The site in question on the HigB family toxin from Pseudomonadaceae, part of a type II toxin-antitoxin system, poses a problem of mixed chemistry. Its largely helical surface sets tryptophans beside charged and small polar side chains. A nanobody must cover the greasy parts while offering partners to the polar groups it takes away from water.

Target sequence: MRLLGRDKLLPLKGKSEQIDKWISSWVSEIANANWKSPDELIEQYPSAQKVKEGHFSFCVCSSRYFIELTIAFAQGIAIITAPIKKL

Starting nanobody: QVQLVESGGGSVQAGGSLRLSCAASGYTLSSYRNGWFRQAPGKEREGVAALSWNGRYTYYADSVKGRFTVSLDNAKNTVYLQMNSLKPEDTALYYCAAGSLSSPFLKYPEFADYWGQGTQVTVSA

Structure prediction before any mutation:
Amino acid sequence: MRLLGRDKLLPLKGKSEQIDKWISSWVSEIANANWKSPDELIEQYPSAQKVKEGHFSFCVCSSRYFIELTIAFAQGIAIITAPIKKL
Amino acid sequence: QVQLVESGGGSVQAGGSLRLSCAASGYTLSSYRNGWFRQAPGKEREGVAALSWNGRYTYYADSVKGRFTVSLDNAKNTVYLQMNSLKPEDTALYYCAAGSLSSPFLKYPEFADYWGQGTQVTVSA
């Protein structure tokens, strides 16, 4: 996937080493993914939640932070929105 | 209780092959991410190869890509690491590990919840 919006993750950088490692690994996996459909995404990330068509939420390191990803599967483009803290 | 038992380690000359096995008990492979780590003397434990819950997606460290293949057998509840074209720098204690499905691939030790005791692989020049 062509991954855009990585700068939206800056507020999470440095909160903990565990979060930093999780985000680094997640960014790499999204960038290297070749998902053609929502089913392929969920197959690789069964804990991801589909928020609405083309929008997926990922829990960061079992923390209170979530990352939302908007995906155009036909174009192979993924866009990170600002992290959402879930209380 | 979760147990992971590695086997298949040993000594081999450079260019040789070894197949490691990890017999899992106390859990079903499909309930976790599974993977292999290694630790050479004086170095940090590093991720080598990992699988998604169904084994369909894999991760490999750059140093082992094209030489190592990770796989699983759900019927035997066992994870495998086929190591081909072995080099002296592959010499290490090899561990299998299991971690939460909410994590990325088992690249860092912090992503693992359970560990085996390790099996030694020694590759002579």

Every structure and outcome here comes from computation, with nothing measured. Residues are numbered sequentially along each chain, not by an antibody scheme. Each mutant edits the nanobody and is compared with the incumbent, the best design so far.

## Mutant 1

What follows from changing tyrosine 108 to leucine and glutamate 110 to tyrosine, both in CDR3?

Result: The mutant ranks lower. Both original residues lie against the target's Lys21, with Glu110 forming a salt bridge. The mutant cannot be placed reliably; losing that charge pair is one plausible cause.

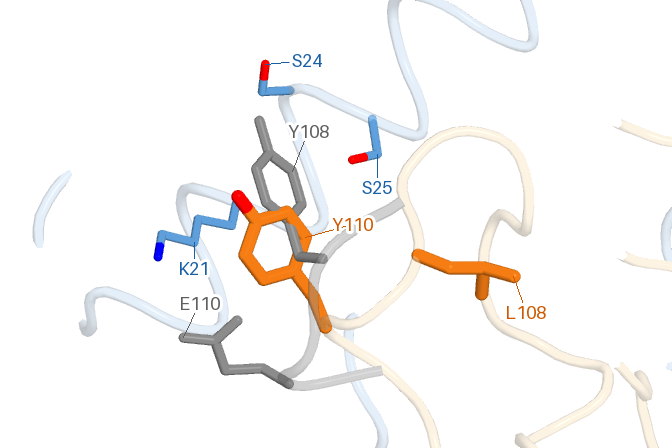
Tyrosine 108 to leucine and glutamate 110 to tyrosine near Lys21, Ser24 and Ser25, with old side chains gray, new ones orange and target residues blue. Dashes in these pictures mark polar contacts in a single prediction; only those that persist from model to model count as bonds in the text.

## Mutant 2

How does the design respond to tryptophan 53 to threonine in CDR2, with serine 103 to threonine in CDR3?

Result: It is predicted to bind far more tightly and becomes the incumbent. Trp53 touches the target's Pro46 and hydrogen-bonds to its Glu43 backbone, whereas Thr53 nestles against Gln44 with hydrogen bonds involving both backbones. The nanobody's Ser52 also bonds to Gln44, and its Arg33 and Arg56 gain salt bridges to Glu29 and Glu40. Position 103 stays marginal. A smaller residue 53 may let CDR2 settle in, though the edits are not separated.

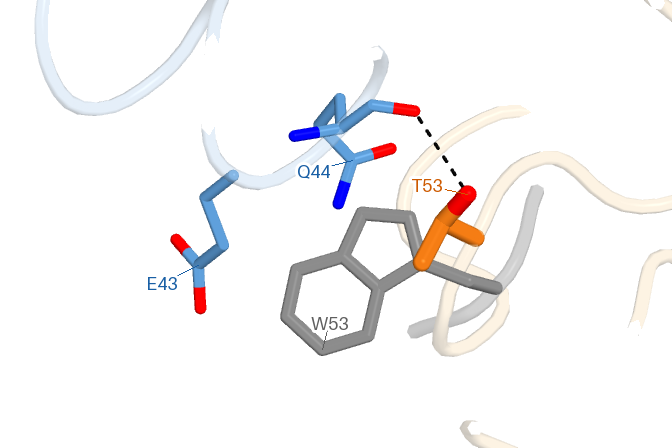
Tryptophan 53 to threonine by target Glu43 and Gln44, with the old binder laid onto the new pose.

## Mutant 3

What does threonine 103 to arginine do by itself?

Result: The edit is expected to reduce affinity. Thr103 grazes the target's Trp22 and Tyr45, and arginine only Tyr45, finding no charged partner. The nanobody's Ser52 and Thr53 each lose a hydrogen bond to Gln44, suggesting an indirect disturbance.

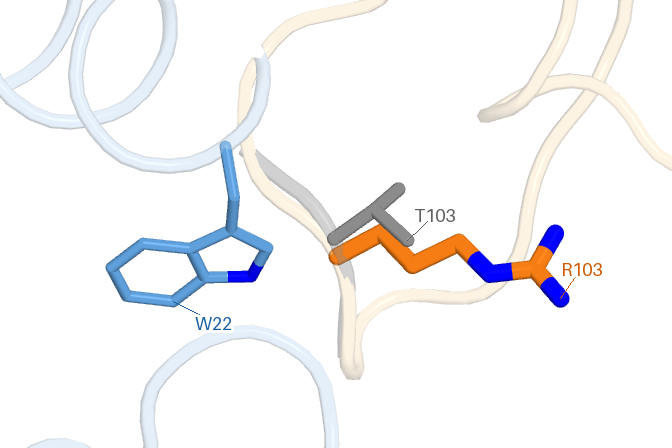
Threonine 103 to arginine beside target Trp22.

## Mutant 4

How do threonine 53 to tyrosine and, in CDR3, phenylalanine 111 to tryptophan fare?

Result: The modelled interface deteriorates sharply. Tyr53 trades threonine's bonds to the target's Gln44 for contact with Glu43 and Pro46, much like the starting tryptophan. Trp111 keeps Lys21 and Trp22 and adds Ser25, but gives up Gln18 and Cys61. Either residue may be too bulky.

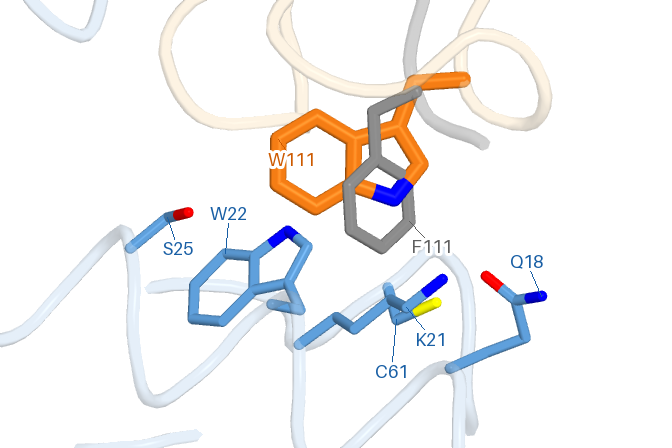
Phenylalanine 111 to tryptophan among target Gln18, Lys21, Trp22, Ser25 and Cys61.

## Mutant 5

And threonine 53 to serine, with phenylalanine 105 to arginine in CDR3?

Result: This pair is predicted to impair binding. Ser53 loses the hold on the target's Gln44, hinting that threonine's methyl group matters. Arg105 forms a salt bridge with Glu29 but gives up the ring's contacts with Ser28 and Asn32. The nanobody's Arg33 loses its own bridge to Glu29, so one charge pair merely replaces another.

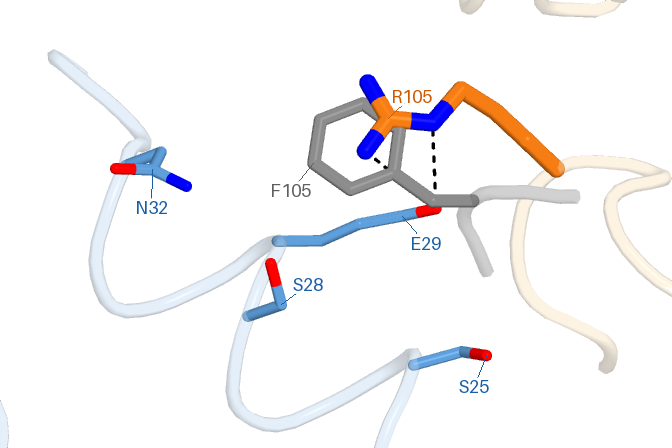
Phenylalanine 105 to arginine near target Ser25, Ser28, Glu29 and Asn32.

## Mutant 6

What comes of phenylalanine 105 to tyrosine?

Result: The edit is expected to enhance affinity, and the mutant takes over as incumbent. The ring still rests against the target's Ser28 and Glu29, and the backbone still bonds to Ser25 and Glu29. Simple contact with Asn32 becomes a hydrogen bond, presumably through the added hydroxyl. Elsewhere, the nanobody's Thr53 reaches Pro46 and its Leu101 backbone bonds to Ser47.

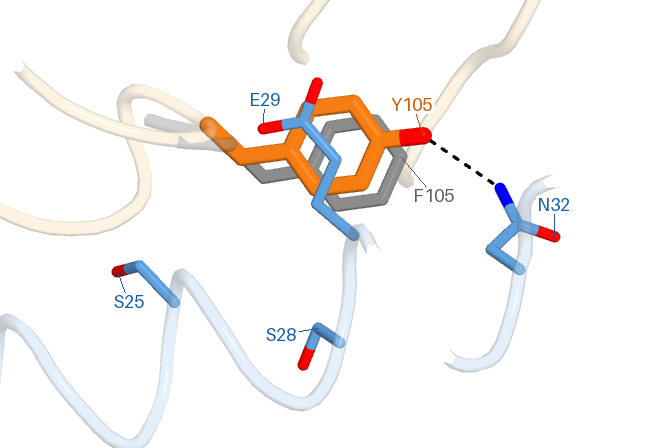
Phenylalanine 105 to tyrosine near target Ser25, Ser28, Glu29 and Asn32.

## Mutant 7

Where do proline 104 to phenylalanine and lysine 107 to histidine, both in CDR3, leave the design?

Result: It ranks far lower, with no dependable binding geometry. Pro104 sits against the target's Trp22, Ser25, Trp26 and Tyr45, while Lys107 hydrogen-bonds to Ser24 and Ser28. Phenylalanine may overfill the aromatic patch, or histidine may fall short of the serines.

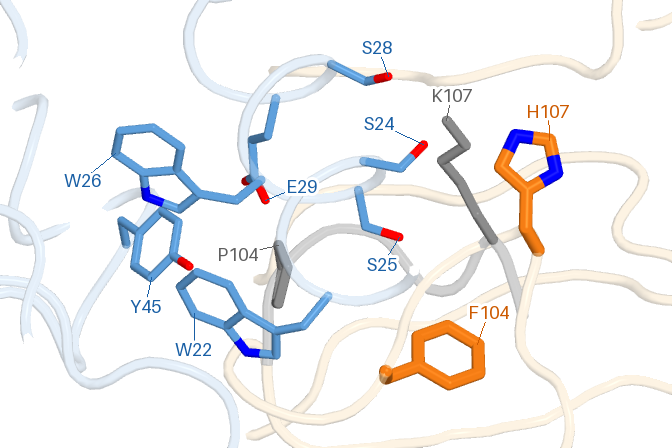
Proline 104 to phenylalanine and lysine 107 to histidine, laid onto the earlier pose near target Trp22, Ser24, Trp26, Ser28 and Tyr45.

## Mutant 8

What happens with glycine 55 to tyrosine in CDR2 and leucine 101 to tyrosine in CDR3?

Result: The mutant is predicted to bind much more weakly. Gly55 brushes the target's Gln44, but Tyr55 finds no lasting contact. Tyr101 retains leucine's contact with Pro46 without its backbone bond to Ser47. The nanobody's Ser52 and Thr53 also lose bonds to Gln44, perhaps because replacing glycine reshapes the loop.

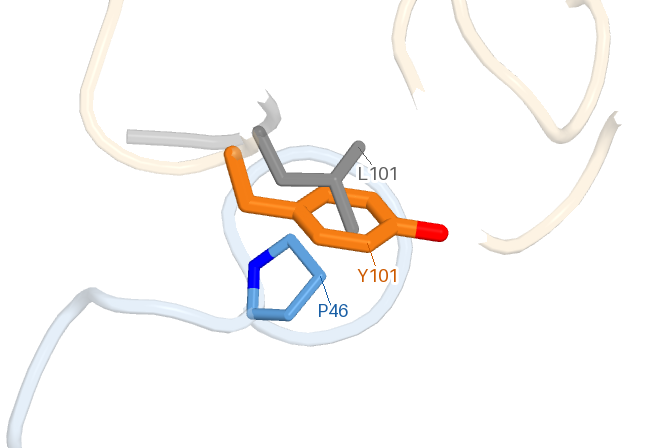
Leucine 101 to tyrosine beside target Pro46.

## Mutant 9

What if threonine 103 to arginine is paired with glutamate 110 to aspartate?

Result: A large drop in affinity is expected. Arg103 stays peripheral and Asp110 keeps the salt bridge to the target's Lys21, so the local contacts explain little. CDR2 again loses bonds to Gln44. Arginine alone cost less on an earlier incumbent, suggesting that the shorter acid adds a penalty.

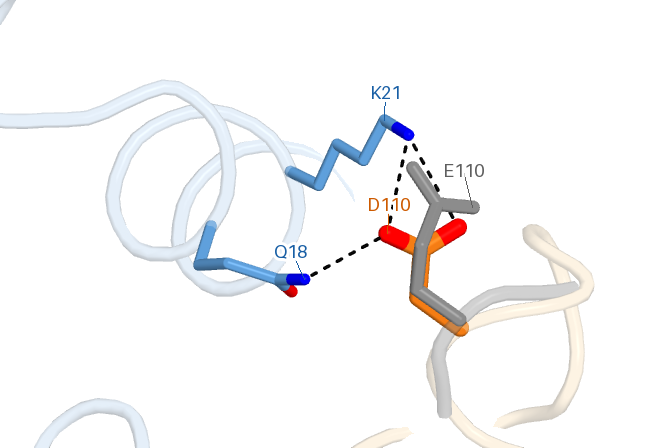
Glutamate 110 to aspartate near target Gln18 and Lys21.

## Mutant 10

How do serine 52 to histidine, in CDR2, and tyrosine 105 to phenylalanine compare with the incumbent?

Result: They rank much lower. His52 touches the target's Gln44 without serine's hydrogen bond, and neighboring Thr53 loses contact with Gln44 and Pro46. Phe105 lets go of Ser25, Ser28 and Asn32. The fall exceeds the earlier gain from tyrosine, so histidine probably contributes.

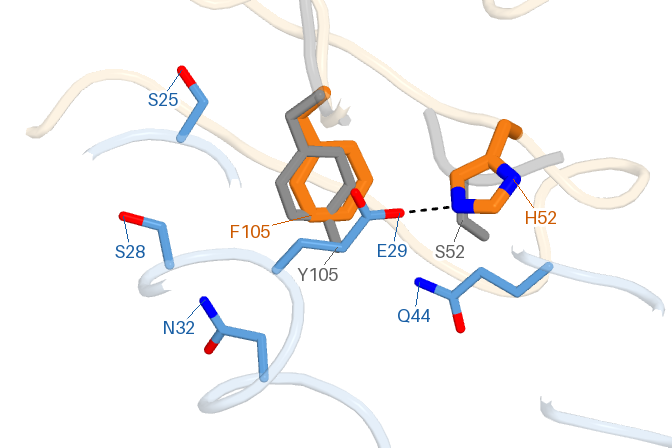
Serine 52 to histidine and tyrosine 105 to phenylalanine near target Ser25, Ser28, Glu29, Asn32 and Gln44.

## Mutant 11

What about arginine 33 to lysine, in CDR1, alongside tyrosine 105 to phenylalanine?

Result: The modelled interface deteriorates greatly. Lys33 preserves the salt bridge to the target's Glu29, but Phe105 keeps only its backbone bond to that residue, and CDR2 loses bonds to Gln44. Charge alone may not replace arginine's broad guanidinium group, although the second edit clouds the comparison.

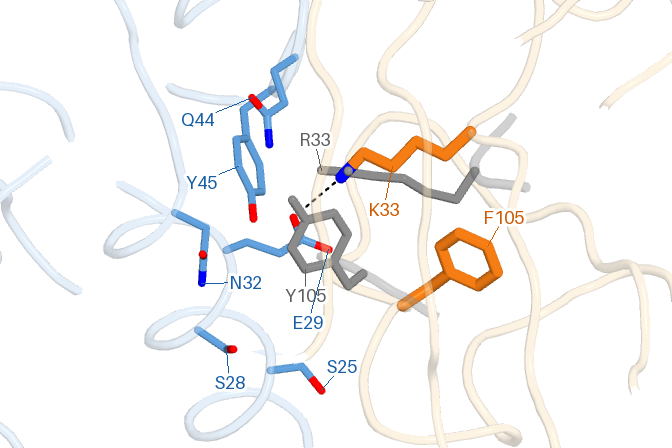
Arginine 33 to lysine and tyrosine 105 to phenylalanine near target Ser28, Glu29, Asn32 and Gln44.

## Mutant 12

What is the effect of lysine 107 to serine?

Result: The mutant is predicted to bind more weakly. Lysine lies along the target's Ser25 and bonds to both Ser24 and Ser28; serine bonds only to Ser25. Reach seems to matter here. CDR2 also loses hydrogen bonds to Gln44.

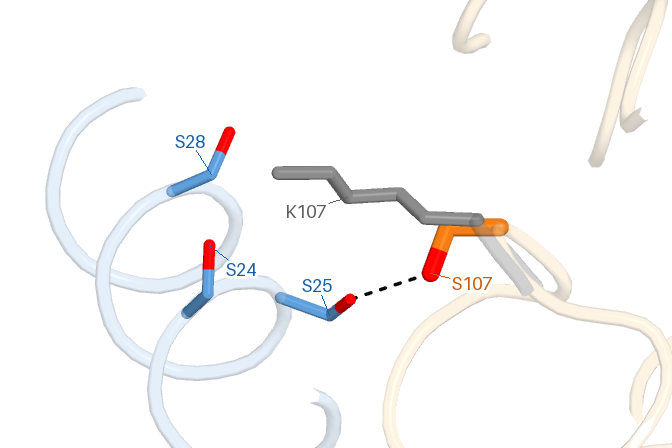
Lysine 107 to serine by target Ser24, Ser25 and Ser28.

## Mutant 13

How does arginine 33 to histidine combine with glutamate 110 to aspartate?

Result: The pair is predicted to impair binding severely, and the model settles on no trustworthy complex. The original residues form salt bridges with the target's Glu29 and Lys21, respectively. Both replacements are shorter and histidine is mostly neutral, so either pairing could suffer.

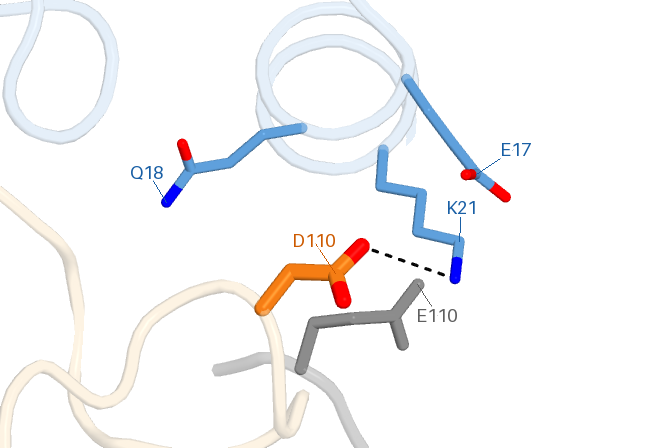
Glutamate 110 to aspartate near target Glu17, Gln18 and Lys21.

## Mutant 14

What does proline 104 to threonine bring?

Result: It is expected to reduce affinity greatly, and the binding geometry becomes uncertain. Proline's compact, nonpolar ring fits against the target's Trp22, Trp26 and Tyr45 while restraining the loop. Threonine is similar in size, so shape and rigidity are the likely losses.

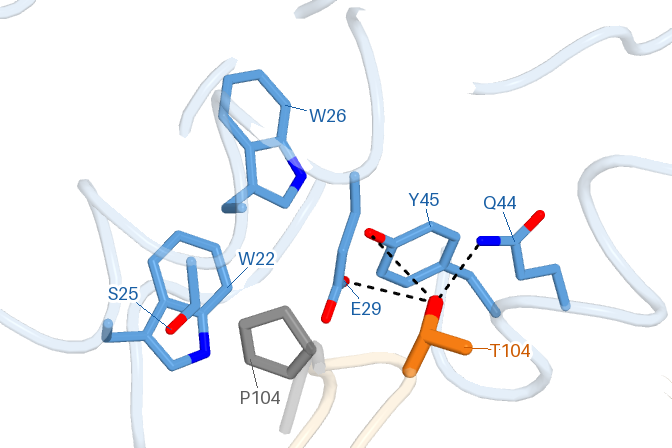
Proline 104 to threonine among target Trp22, Ser25, Trp26 and Tyr45.

## Mutant 15

How does serine 52 to tyrosine turn out?

Result: The mutant ranks far lower. Tyrosine leans on the target's Glu29 and Gln44 but lacks serine's hydrogen bond to Gln44, and the nanobody's Thr53 loses its backbone bond there. As with histidine, a ring appears to crowd this spot.

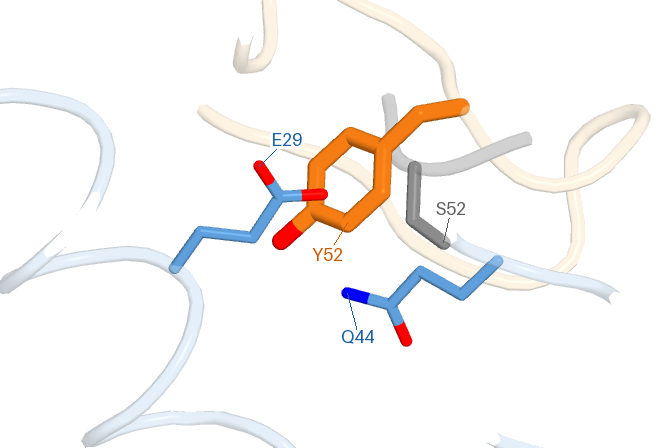
Serine 52 to tyrosine near target Glu29 and Gln44.

## Mutant 16

What follows from arginine 33 to asparagine?

Result: Much weaker binding is predicted, with no reliable placement on the target. Short, neutral asparagine cannot reproduce arginine's salt bridge to the target's Glu29, which probably helps anchor the complex.

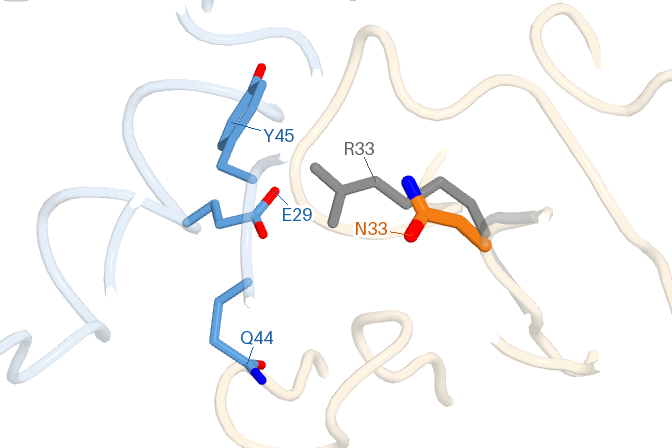
Arginine 33 to asparagine, laid onto the earlier pose near target Glu29, Gln44 and Tyr45.

## Mutant 17

What do asparagine 54 to threonine, in CDR2, and lysine 107 to arginine do together?

Result: The modelled interface improves, and both edits are kept. Asn54 only skims the target's Glu43 and Gln44, while Thr54 presses against both and hydrogen-bonds to Gln44. Arg107 retains lysine's contacts and adds a bond to the Ser24 backbone. These gains apparently outweigh lost backbone bonds from the nanobody's Thr53 to Gln44 and Tyr105 to Ser25, but neither edit can be credited alone.

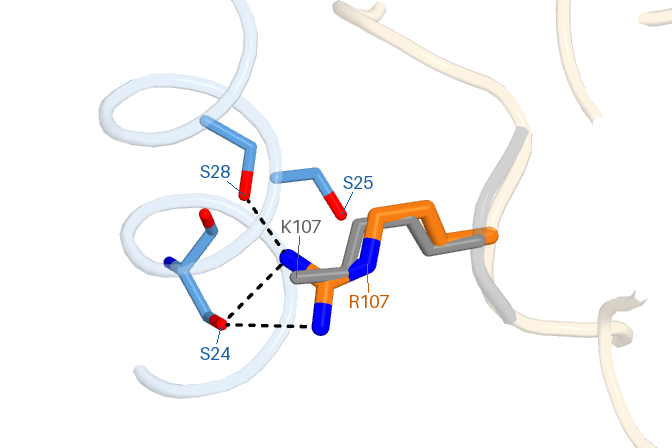
Lysine 107 to arginine by target Ser24, Ser25 and Ser28.

## What the predictions favor

Mutant 17 is the best design overall and ranks far above the start, with a confidently modelled interface. It carries Thr53, Thr54, Thr103, Tyr105 and Arg107.

Final nanobody: QVQLVESGGGSVQAGGSLRLSCAASGYTLSSYRNGWFRQAPGKEREGVAALSTTGRYTYYADSVKGRFTVSLDNAKNTVYLQMNSLKPEDTALYYCAAGSLSTPYLRYPEFADYWGQGTQVTVSA

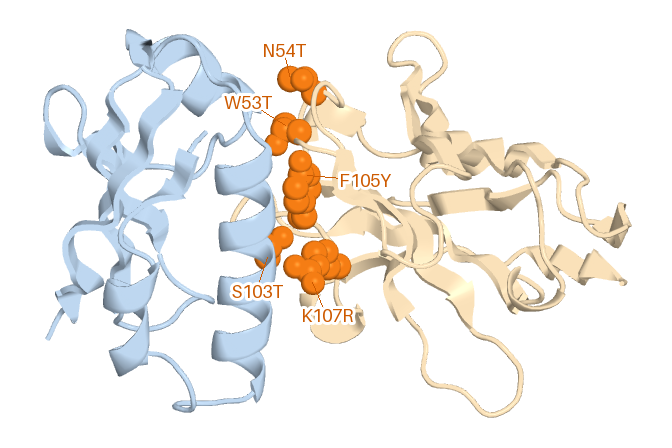
The final complex, with the target pale blue, the binder pale orange and side chains that differ from the start as orange spheres.

The predictions favor small hydroxyl-bearing residues around the target's Gln44: serine at nanobody position 52 and threonine at 53 and 54. The target's aromatic patch suits proline at 104, and its Asn32 suits tyrosine at 105. Its Ser24 and Ser28 call for a long hydrogen-bond donor at 107.

The nanobody's Arg33, Arg56 and Glu110 pair with the target's Glu29, Glu40 and Lys21, respectively, while its Phe111 covers Lys21 and Trp22. The models argue against rings at 52 or 53, arginine at 103, replacing Pro104, and shortening the side chains at 33, 107 or 110, though some of this evidence comes only from paired edits.